Fitting a nanobody to a VapC toxin

An aspartate sat on one helix of the target, a negative charge with methionines and leucines for neighbours. The target was a type II toxin-antitoxin VapC family toxin from Phascolarctobacterium, and the binder was a 113-residue nanobody. Every structure here, and every gain, loss or tie, was computed rather than measured.

Target sequence: MDNKEKQLRSVFLDTNIWIELLALRTPREEHEKKQSAQASALLKSLLSDKRRICSCYEQLIEIVNAIQKVKQKAFSKKQKEAGKKGIGSVKEYRRYPEFSATAAVCKMAIEDIKHMADVEQHADVPIEQILDNLHLIDINDYIYYNYCKKNNLEMYTFDKELKELDKFTVVTLLS

Starting nanobody: QVQLVESGGGLVQPGRSLRLSCAASGYEGIILYMAWYRQAPGKQRELVASILILGSTRYADSVKGRFTISRDNGKNTVYLQMNSLKPEDTAVYYCNVNYGDYWGQGTQVTVSS

Predicted starting complex, target first:
């Protein structure tokens, strides 16, 4: 218990936590509502404790891709509700004028994340290590896990499987 | 459901001031990003100002030095203090939160002699 009085580690938020905090879609299912509430409660705690938040450029790229996908799905739903054909991909969505608003959201969200987090230019995880572990773990999760391990960061995630693989007390599971 | 209620618009003479408010209700999470947009007749909606939960702000060039955005995190409310109003500031002003599809219905600001 005396070790809990030591300085708290800097924090890394899994990409899904960022997407929930950005509130880019209205949650429909109970698990989505729970995750949204958990992300908000986490951020309140981190701000109260004045915890440093870290990210990396690989994560920013993933966030941009995730924003585009969320917005493409929302646009596709609106098209179907208006009696039009749905939009099946981000590539197809780019052809619509509405994509300009999504691009603007991406720019603003990334600028704002950079104001809230210290962003490393490269996570610096060797490609051979990534390739050797494809059967166990998602590429992005592997990169972030090893970045956090190398830099002594506490990684928050919803991913139970990632927590099960954690041998170095890197991961804190939101549940 | 999330509800955004704008207030504080009106008709004022050039050079005068207005203060807009937008209260977010029905939202149980943290509101990371709060913003004011405006749309003038015949123009596209544009960002006027935004503010993050920790106080970082962004302003359109056309309003820098005249407008000030602020927020009260305890009330989930964002404010826009608009000083030295000009006729080109005439628009419907919209509240927006968390980069999502949450928009208020807008409040009219008209700056005219």
């Amino acid at each position: 218990m005396d070790n809990k009085e030591k300085q708290l580690r800097s924090v890394f938020l899994d990409t899904n936590i960022w997407i929930e905090l950005l509130a880019l879609r209205t949650p429909r299912e109970e698990h989505e509502k729970k995750q949204s509430a958990q992300a908000s409660a986490l951020l309140k705690s981190l701000l109260s404790d004045k915890r440093r938040i870290c990210s990396c450029y690989e994560q920013l790229i993933e966030i941009v891709n995730a924003i585009q996908k969320v917005k493409q799905k929302a646009f596709s739903k609106k098209q179907k509700e208006a009696g039009k054909k749905g939009i099946g991909s981000v590539k197809e969505y780019r052809r619509y004028p509405e994509f300009s608003a999504t691009a603007a959201v991406c720019k603003m969200a990334i600028e704002d994340i950079k104001h809230m987090a210290d962003v490393e230019q490269h996570a610096d995880v060797p490609i051979e290590q990534i390739l050797d572990n494809l059967h166990l773990i998602d590429i992005n999760d592997y990169i972030y896990y090893n970045y956090c391990k190398k830099n002594n960061l506490e990684m928050y995630t919803f991913d139970k499987e990632l927590k099960e693989l954690d041998k170095f007390t890197v991961v804190t599971l939101l549940s | 459901q999330v509800q955004l209620v704008e207030s504080g618009g009106g008709l004022v003479q050039p050079g005068r001031s207005l203060r807009l408010s937008c209260a977010a209700s029905g939202y149980e999470g943290i509101i990371l990003y709060m913003a004011w947009y405006r749309q003038a007749p015949g123009k596209q909606r544009e960002l006027v100002a935004s503010i993050l939960i920790l106080g970082s702000t962004r302003y359109a060039d056309s309003v820098k030095g005249r407008f000030t955005i602020s927020r009260d995190n305890g009330k989930n409310t964002v404010y826009l203090q608009m000083n030295s109003l000009k006729p080109e500031d005439t628009a419907v002003y919209y509240c927006n939160v968390n980069y999502g599809d949450y928009w208020g219905q807008g409040t009219q600001v008209t700056v005219s002699s």

Numbering runs sequentially along each chain, without an antibody scheme. At the start, that aspartate, Asp112, formed a hydrogen bond with the binder's Tyr99 and a salt bridge with its Arg58. Each step made one or more replacements in the working design, the best sequence so far, within the binding loops CDR1, CDR2 and CDR3.

When L32F was introduced into CDR1 in step 1, predicted binding declined. The leucine had rested against the target's Met116, and phenylalanine also reached Leu22 and Leu43. The added contacts did not explain the loss, and Leu32 stayed.

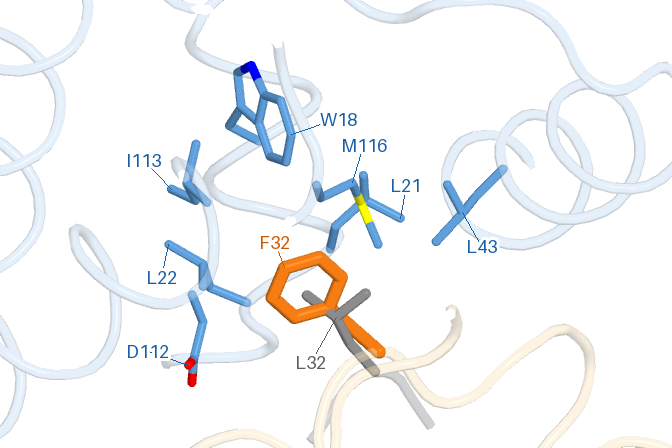
L32F beside target Leu22, Leu43 and Met116, with the old side chain gray, the new one orange and target residues blue. Only one of the repeated predictions is pictured each time, with dashes for its possible hydrogen bonds; the discussion ignores those that don't recur across predictions.

In step 2, N98F in CDR3 was expected to improve binding. Both side chains lay against the target's Ala23, but a nonpolar ring probably suited alanine's methyl group better than a polar amide did. Elsewhere, binder Tyr27 met target Ser36, while binder Ile30 lost some packing. Phe98 entered the working design.

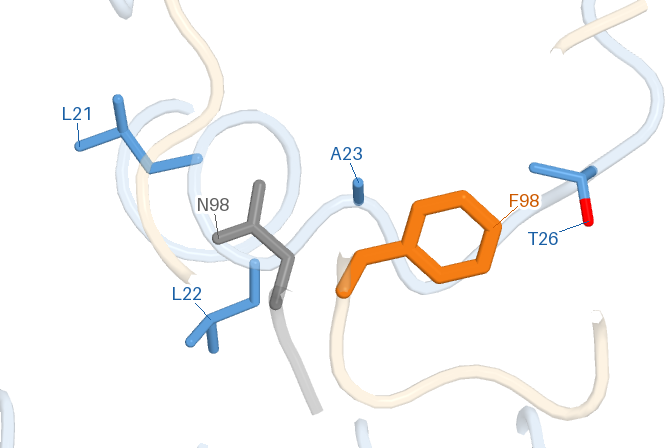
N98F near target Leu22, Ala23 and Thr26.

Step 3 combined E28D, L32Q and Y33W in CDR1 with L54M in CDR2, and per the model they probably lowered affinity sharply. No reliable bound arrangement emerged. Glu28 and Tyr33 had only grazed the target, whereas Leu32 had met target Leu21 and Met116, and Leu54 target Leu47. A polar glutamine among greasy residues was a plausible culprit, though it was never tested alone. All four were dropped.

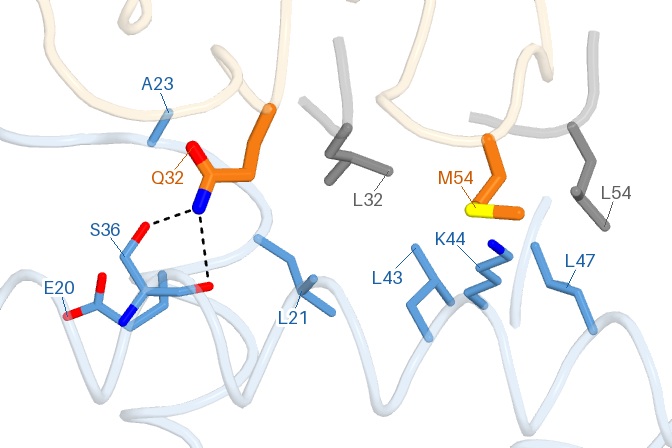
L32Q and L54M with target Leu21, Leu43 and Leu47.

Predicted binding after Y27D, I30R, L54W and Y102N, in step 4, was much weaker. The nanobody shifted, and its positions 27 and 102 kept no stable hold on the target. Trp54 spread over target Leu43, Leu47 and Met116, but Arg30 brought a positive charge close to target Lys44, where isoleucine had packed. Repulsion may have contributed, and the set was discarded.

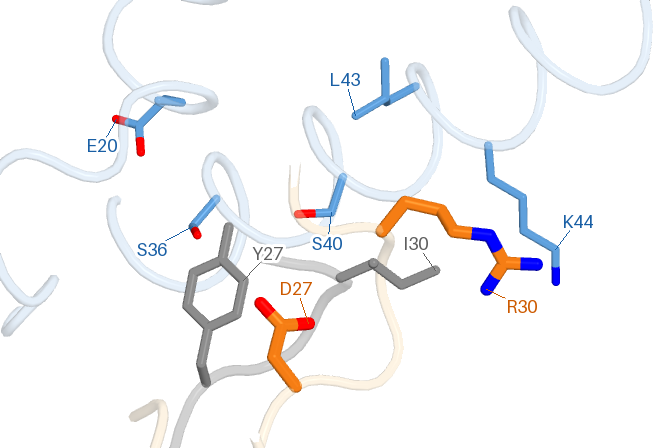
I30R and Y27D near target Ser36, Ser40 and Lys44.

When introduced into CDR3 in step 5, D101L improved modelled binding. The aspartate had formed salt bridges with target Lys71 and Lys78, while leucine settled against Ala23, Leu24 and Lys71. Exposed salt bridges compete with water, so covering nonpolar surface may have been worth more. Leu101 was carried forward.

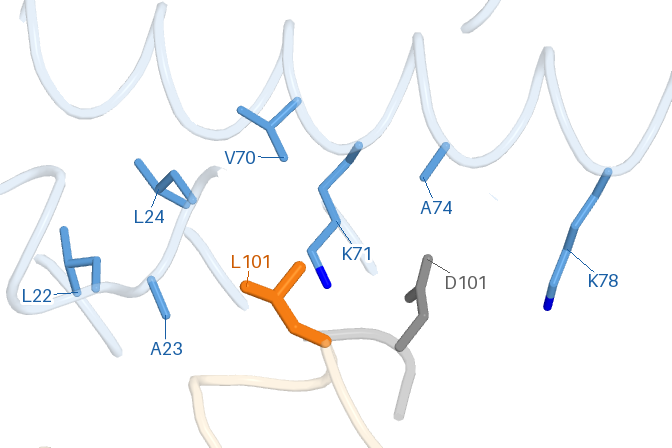
D101L among target Ala23, Leu24, Lys71 and Lys78.

When L32F was tried in the updated working design in step 6, computed binding declined. The ring kept leucine's contacts with target Leu21 and Met116 and added Leu22 and Leu43. Its bulk perhaps carried a cost in this setting, and leucine was retained.

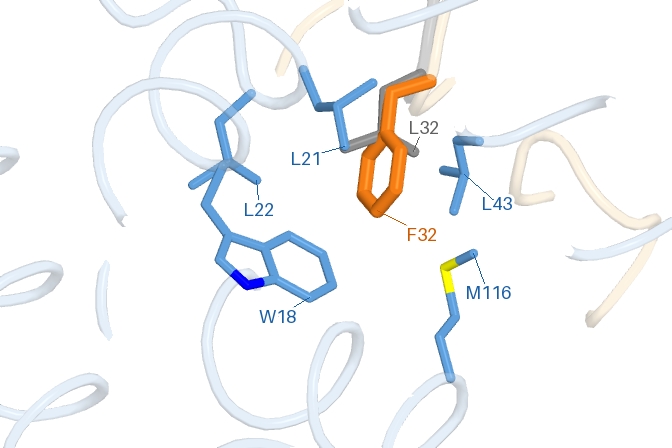
L32F with target Leu21, Leu22, Leu43 and Met116.

In step 7, L54N was expected to leave binding about as it was. This CDR2 position gave up packing against target Leu47 and Ser48 for a hydrogen bond to the backbone of His115 and contact with Met116. The trade seemed even, and the working design kept Leu54.

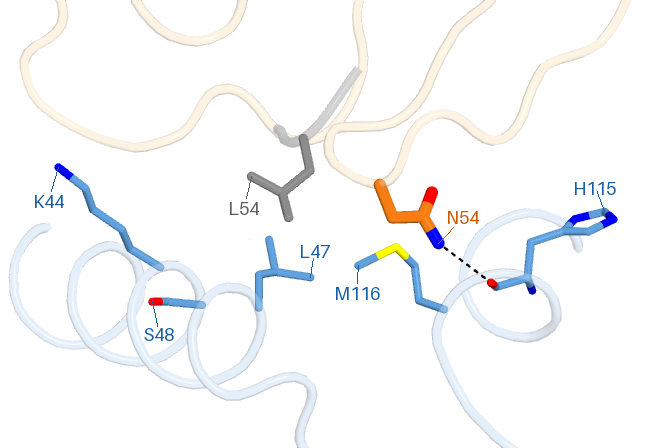
L54N with target Leu47, Ser48, His115 and Met116.

Per the model, Y99R in step 8 probably cut affinity severely. In CDR3, tyrosine had nestled against target Leu22, Val105, Met108 and Ala109 while hydrogen bonding to Asp112. Arginine could in principle pair with that aspartate, but no trustworthy complex was obtained. The largely nonpolar surroundings apparently suited a ring with a polar tip, and Tyr99 remained.

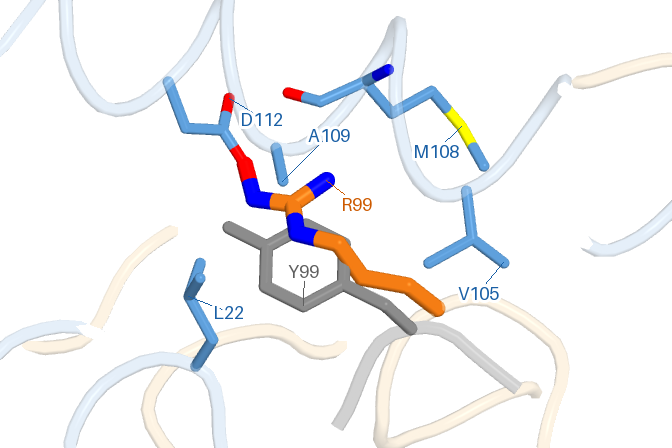
Y99R among target Leu22, Val105, Met108, Ala109 and Asp112.

Computed binding after L32W, in step 9, was weaker. Leucine had touched target Leu21 and Met116, while tryptophan left Leu21 and reached Trp18, Leu22, Leu43, Asp112 and Ile113. As with phenylalanine alone, a wider reach may have come with crowding. The replacement was set aside.

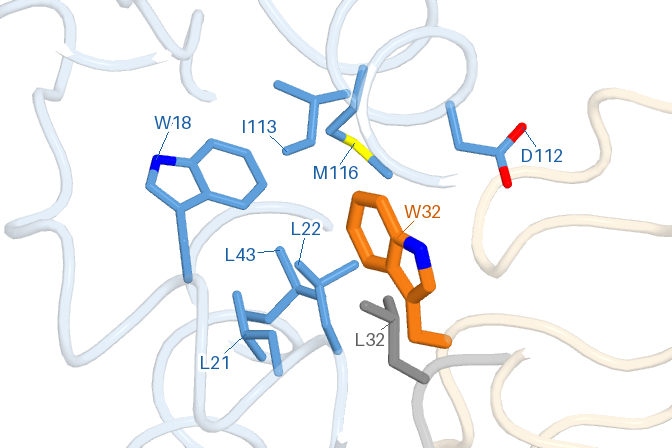
L32W near target Trp18, Leu22, Leu43, Asp112 and Met116.

Introduced together in step 10, G29L, L32F, Y33R and L54N improved predicted binding. In CDR1, Leu29 covered target Ser36, Ala37 and Ser40, which glycine had only skimmed. Arg33 formed a salt bridge with target Asp112, which tyrosine had hardly reached. Phe32 lay among target Trp18, Leu21, Leu22, Leu43 and Met116, and Asn54 again bonded to the target's His115 backbone. Since L32F alone had lost ground and L54N had tied, the gain probably came from the other two or from the combination. All four joined the working design.

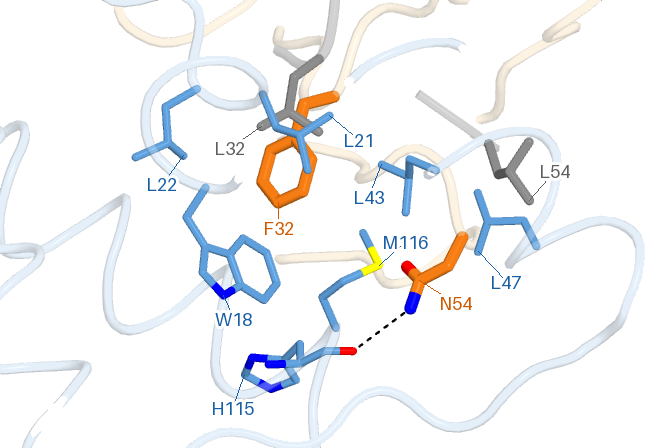
L32F and L54N with target Trp18, Leu43, His115 and Met116.

When L29K, I30L, L101I and Y102L went in at step 11, modelled binding held roughly steady. Lys29 hydrogen bonded to target Ser36, and Leu30 preserved the backbone hydrogen bond to target Ser40. Ile101 exchanged target Ala23 and Arg25 for Leu24, while position 102 lost its hydrogen bond to target Thr26. Gains and losses may have cancelled, and none of the four was kept.

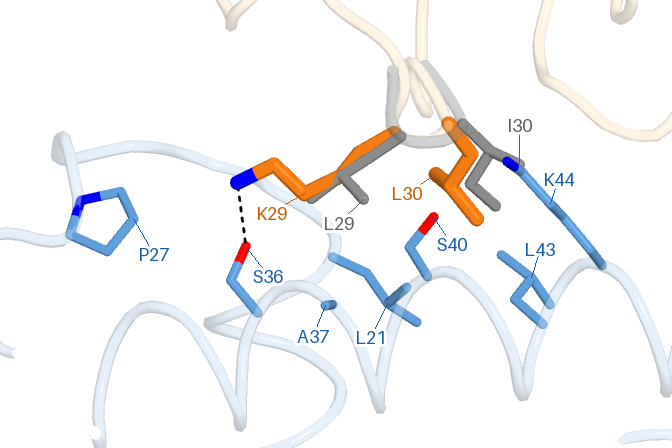
I30L and L29K beside target Ser36, Ser40, Leu43 and Lys44.

In step 12, F32L, N54S, S56L and L101D were expected to weaken binding greatly. Ser54 and Leu56 both engaged target His115, but Leu32 fell short of target Trp18 and Leu43, and Asp101 left target Ala23 and Arg25 to brush Lys78. Binder Arg58 also lost its salt bridge to target Asp112. The result agreed with the earlier preference for Leu101, although no single replacement could be blamed. The working design stood.

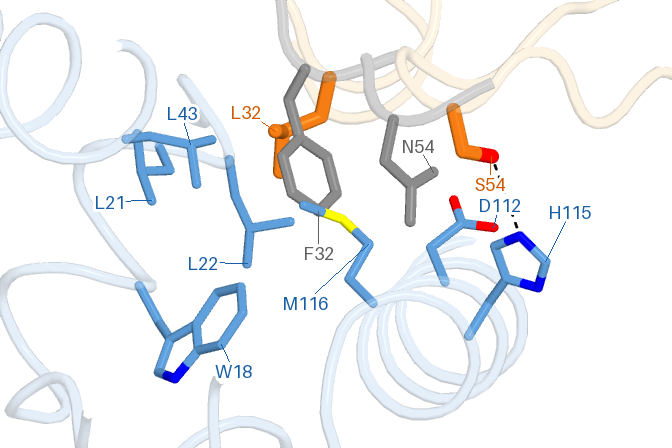
F32L and N54S near target Trp18, Leu43, His115 and Met116.

According to the model, L29G in step 13 probably lowered affinity. Without a side chain, position 29 lost its packing against target Ser36, Ala37 and Ser40, and the binder's neighbouring Ile30 loosened too. This lone reversal indicated that Leu29 contributed in its own right, and it stayed.

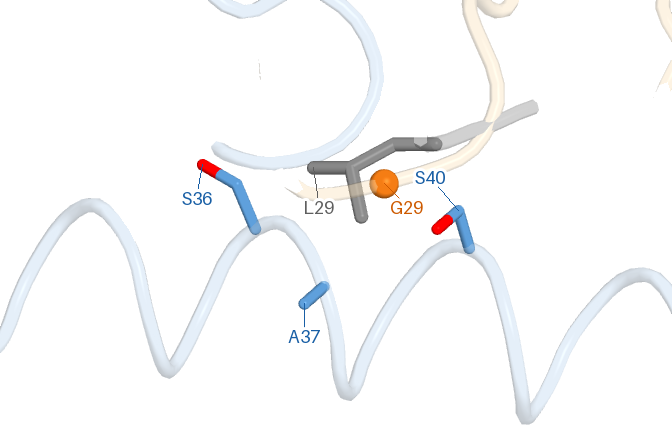
L29G beside target Ser36, Ala37 and Ser40.

Predicted binding after F32L, R33Y, N54L and F98N, in step 14, was weaker. All four restored starting residues. The salt bridge from position 33 to target Asp112 disappeared, as did the hydrogen bond from 54 to target His115 and the reach of 32 to target Trp18 and Leu43. Asn98 still met target Ala23. The loss could not be divided among them, and none was adopted.

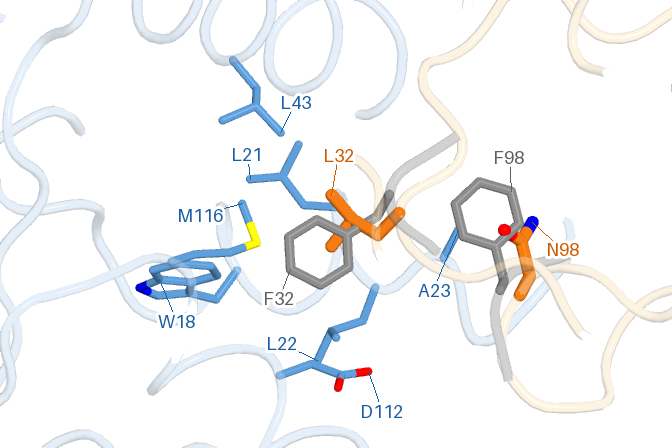
F32L and F98N with target Trp18, Ala23, Leu43 and Met116.

When introduced into CDR2 in step 15, I53L badly impaired computed binding. Isoleucine had spanned target Leu47 and Met116, whereas leucine touched Leu43 and Leu47. Binder Ile30 also slipped off target Lys44, and binder Leu101 off target Ala23. Side-chain branching may have mattered, but these modest changes did not fully explain so large a drop. Ile53 was kept.

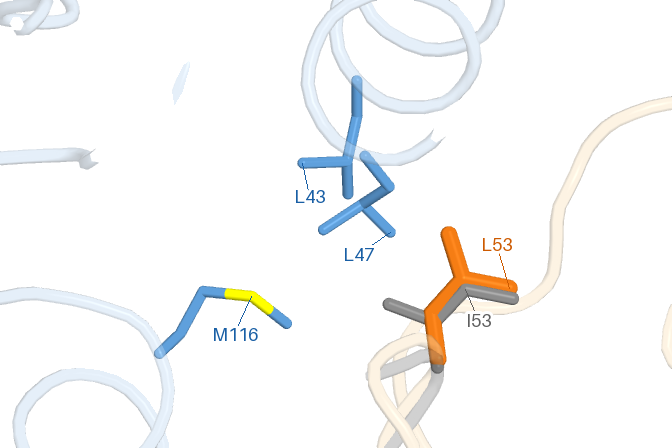
I53L among target Leu43, Leu47 and Met116.

When F98I was made in step 16, predicted binding declined. Isoleucine still touched target Ala23, but binder Leu101 lost its contacts with target Ala23 and Arg25. Phenylalanine had now outdone both asparagine and isoleucine, suggesting that the ring's size or shape mattered beyond its greasiness. Phe98 stayed.

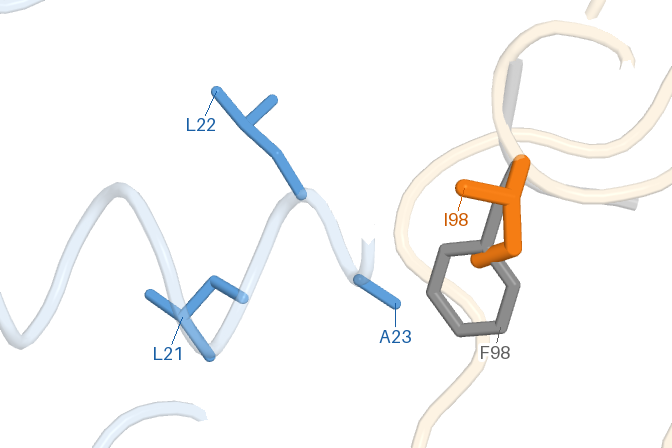
F98I near target Leu21, Leu22 and Ala23.

The best design overall was the one from step 10, carrying G29L, L32F, Y33R, L54N, N98F and D101L. It was predicted to bind far better than the starting nanobody, with a confidently modelled interface.

Final nanobody: QVQLVESGGGLVQPGRSLRLSCAASGYELIIFRMAWYRQAPGKQRELVASILINGSTRYADSVKGRFTISRDNGKNTVYLQMNSLKPEDTAVYYCNVFYGLYWGQGTQVTVSS

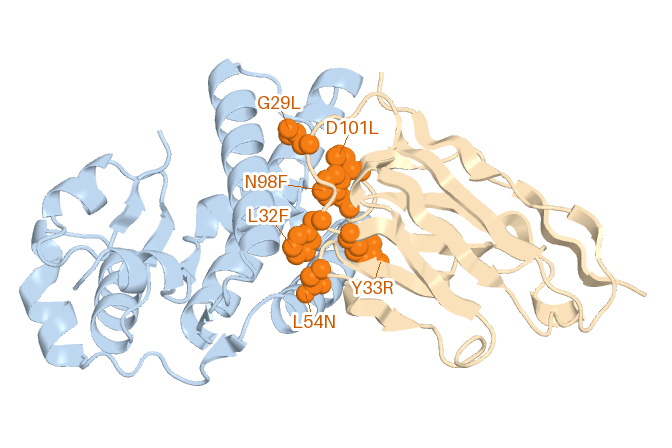
The whole final complex, with the target pale blue, the binder pale orange and side chains that differ from the start as orange spheres.

The predictions favored a binder that covered this target's nonpolar surface while giving its Asp112 polar partners. On the binder, Tyr99 did both, and Arg33 and Arg58 added salt bridges, though neither arginine was tested alone. Single replacements supported Leu29 against the target helix at Ser36 to Ser40, Ile53 between target Leu47 and Met116, and an aromatic Phe98 and nonpolar Leu101 near target Ala23. Binder position 54 accepted either leucine or asparagine.

The predictions argued against arginine at binder position 99, leucine at 53, aspartate at 101, glycine at 29, and asparagine or isoleucine at 98. More tentatively, they disfavored a positive charge beside target Lys44. Position 32 appeared to want a nonpolar side chain sized to its surroundings: larger rings touched more of the target but fared worse alone, and phenylalanine came through only alongside other replacements.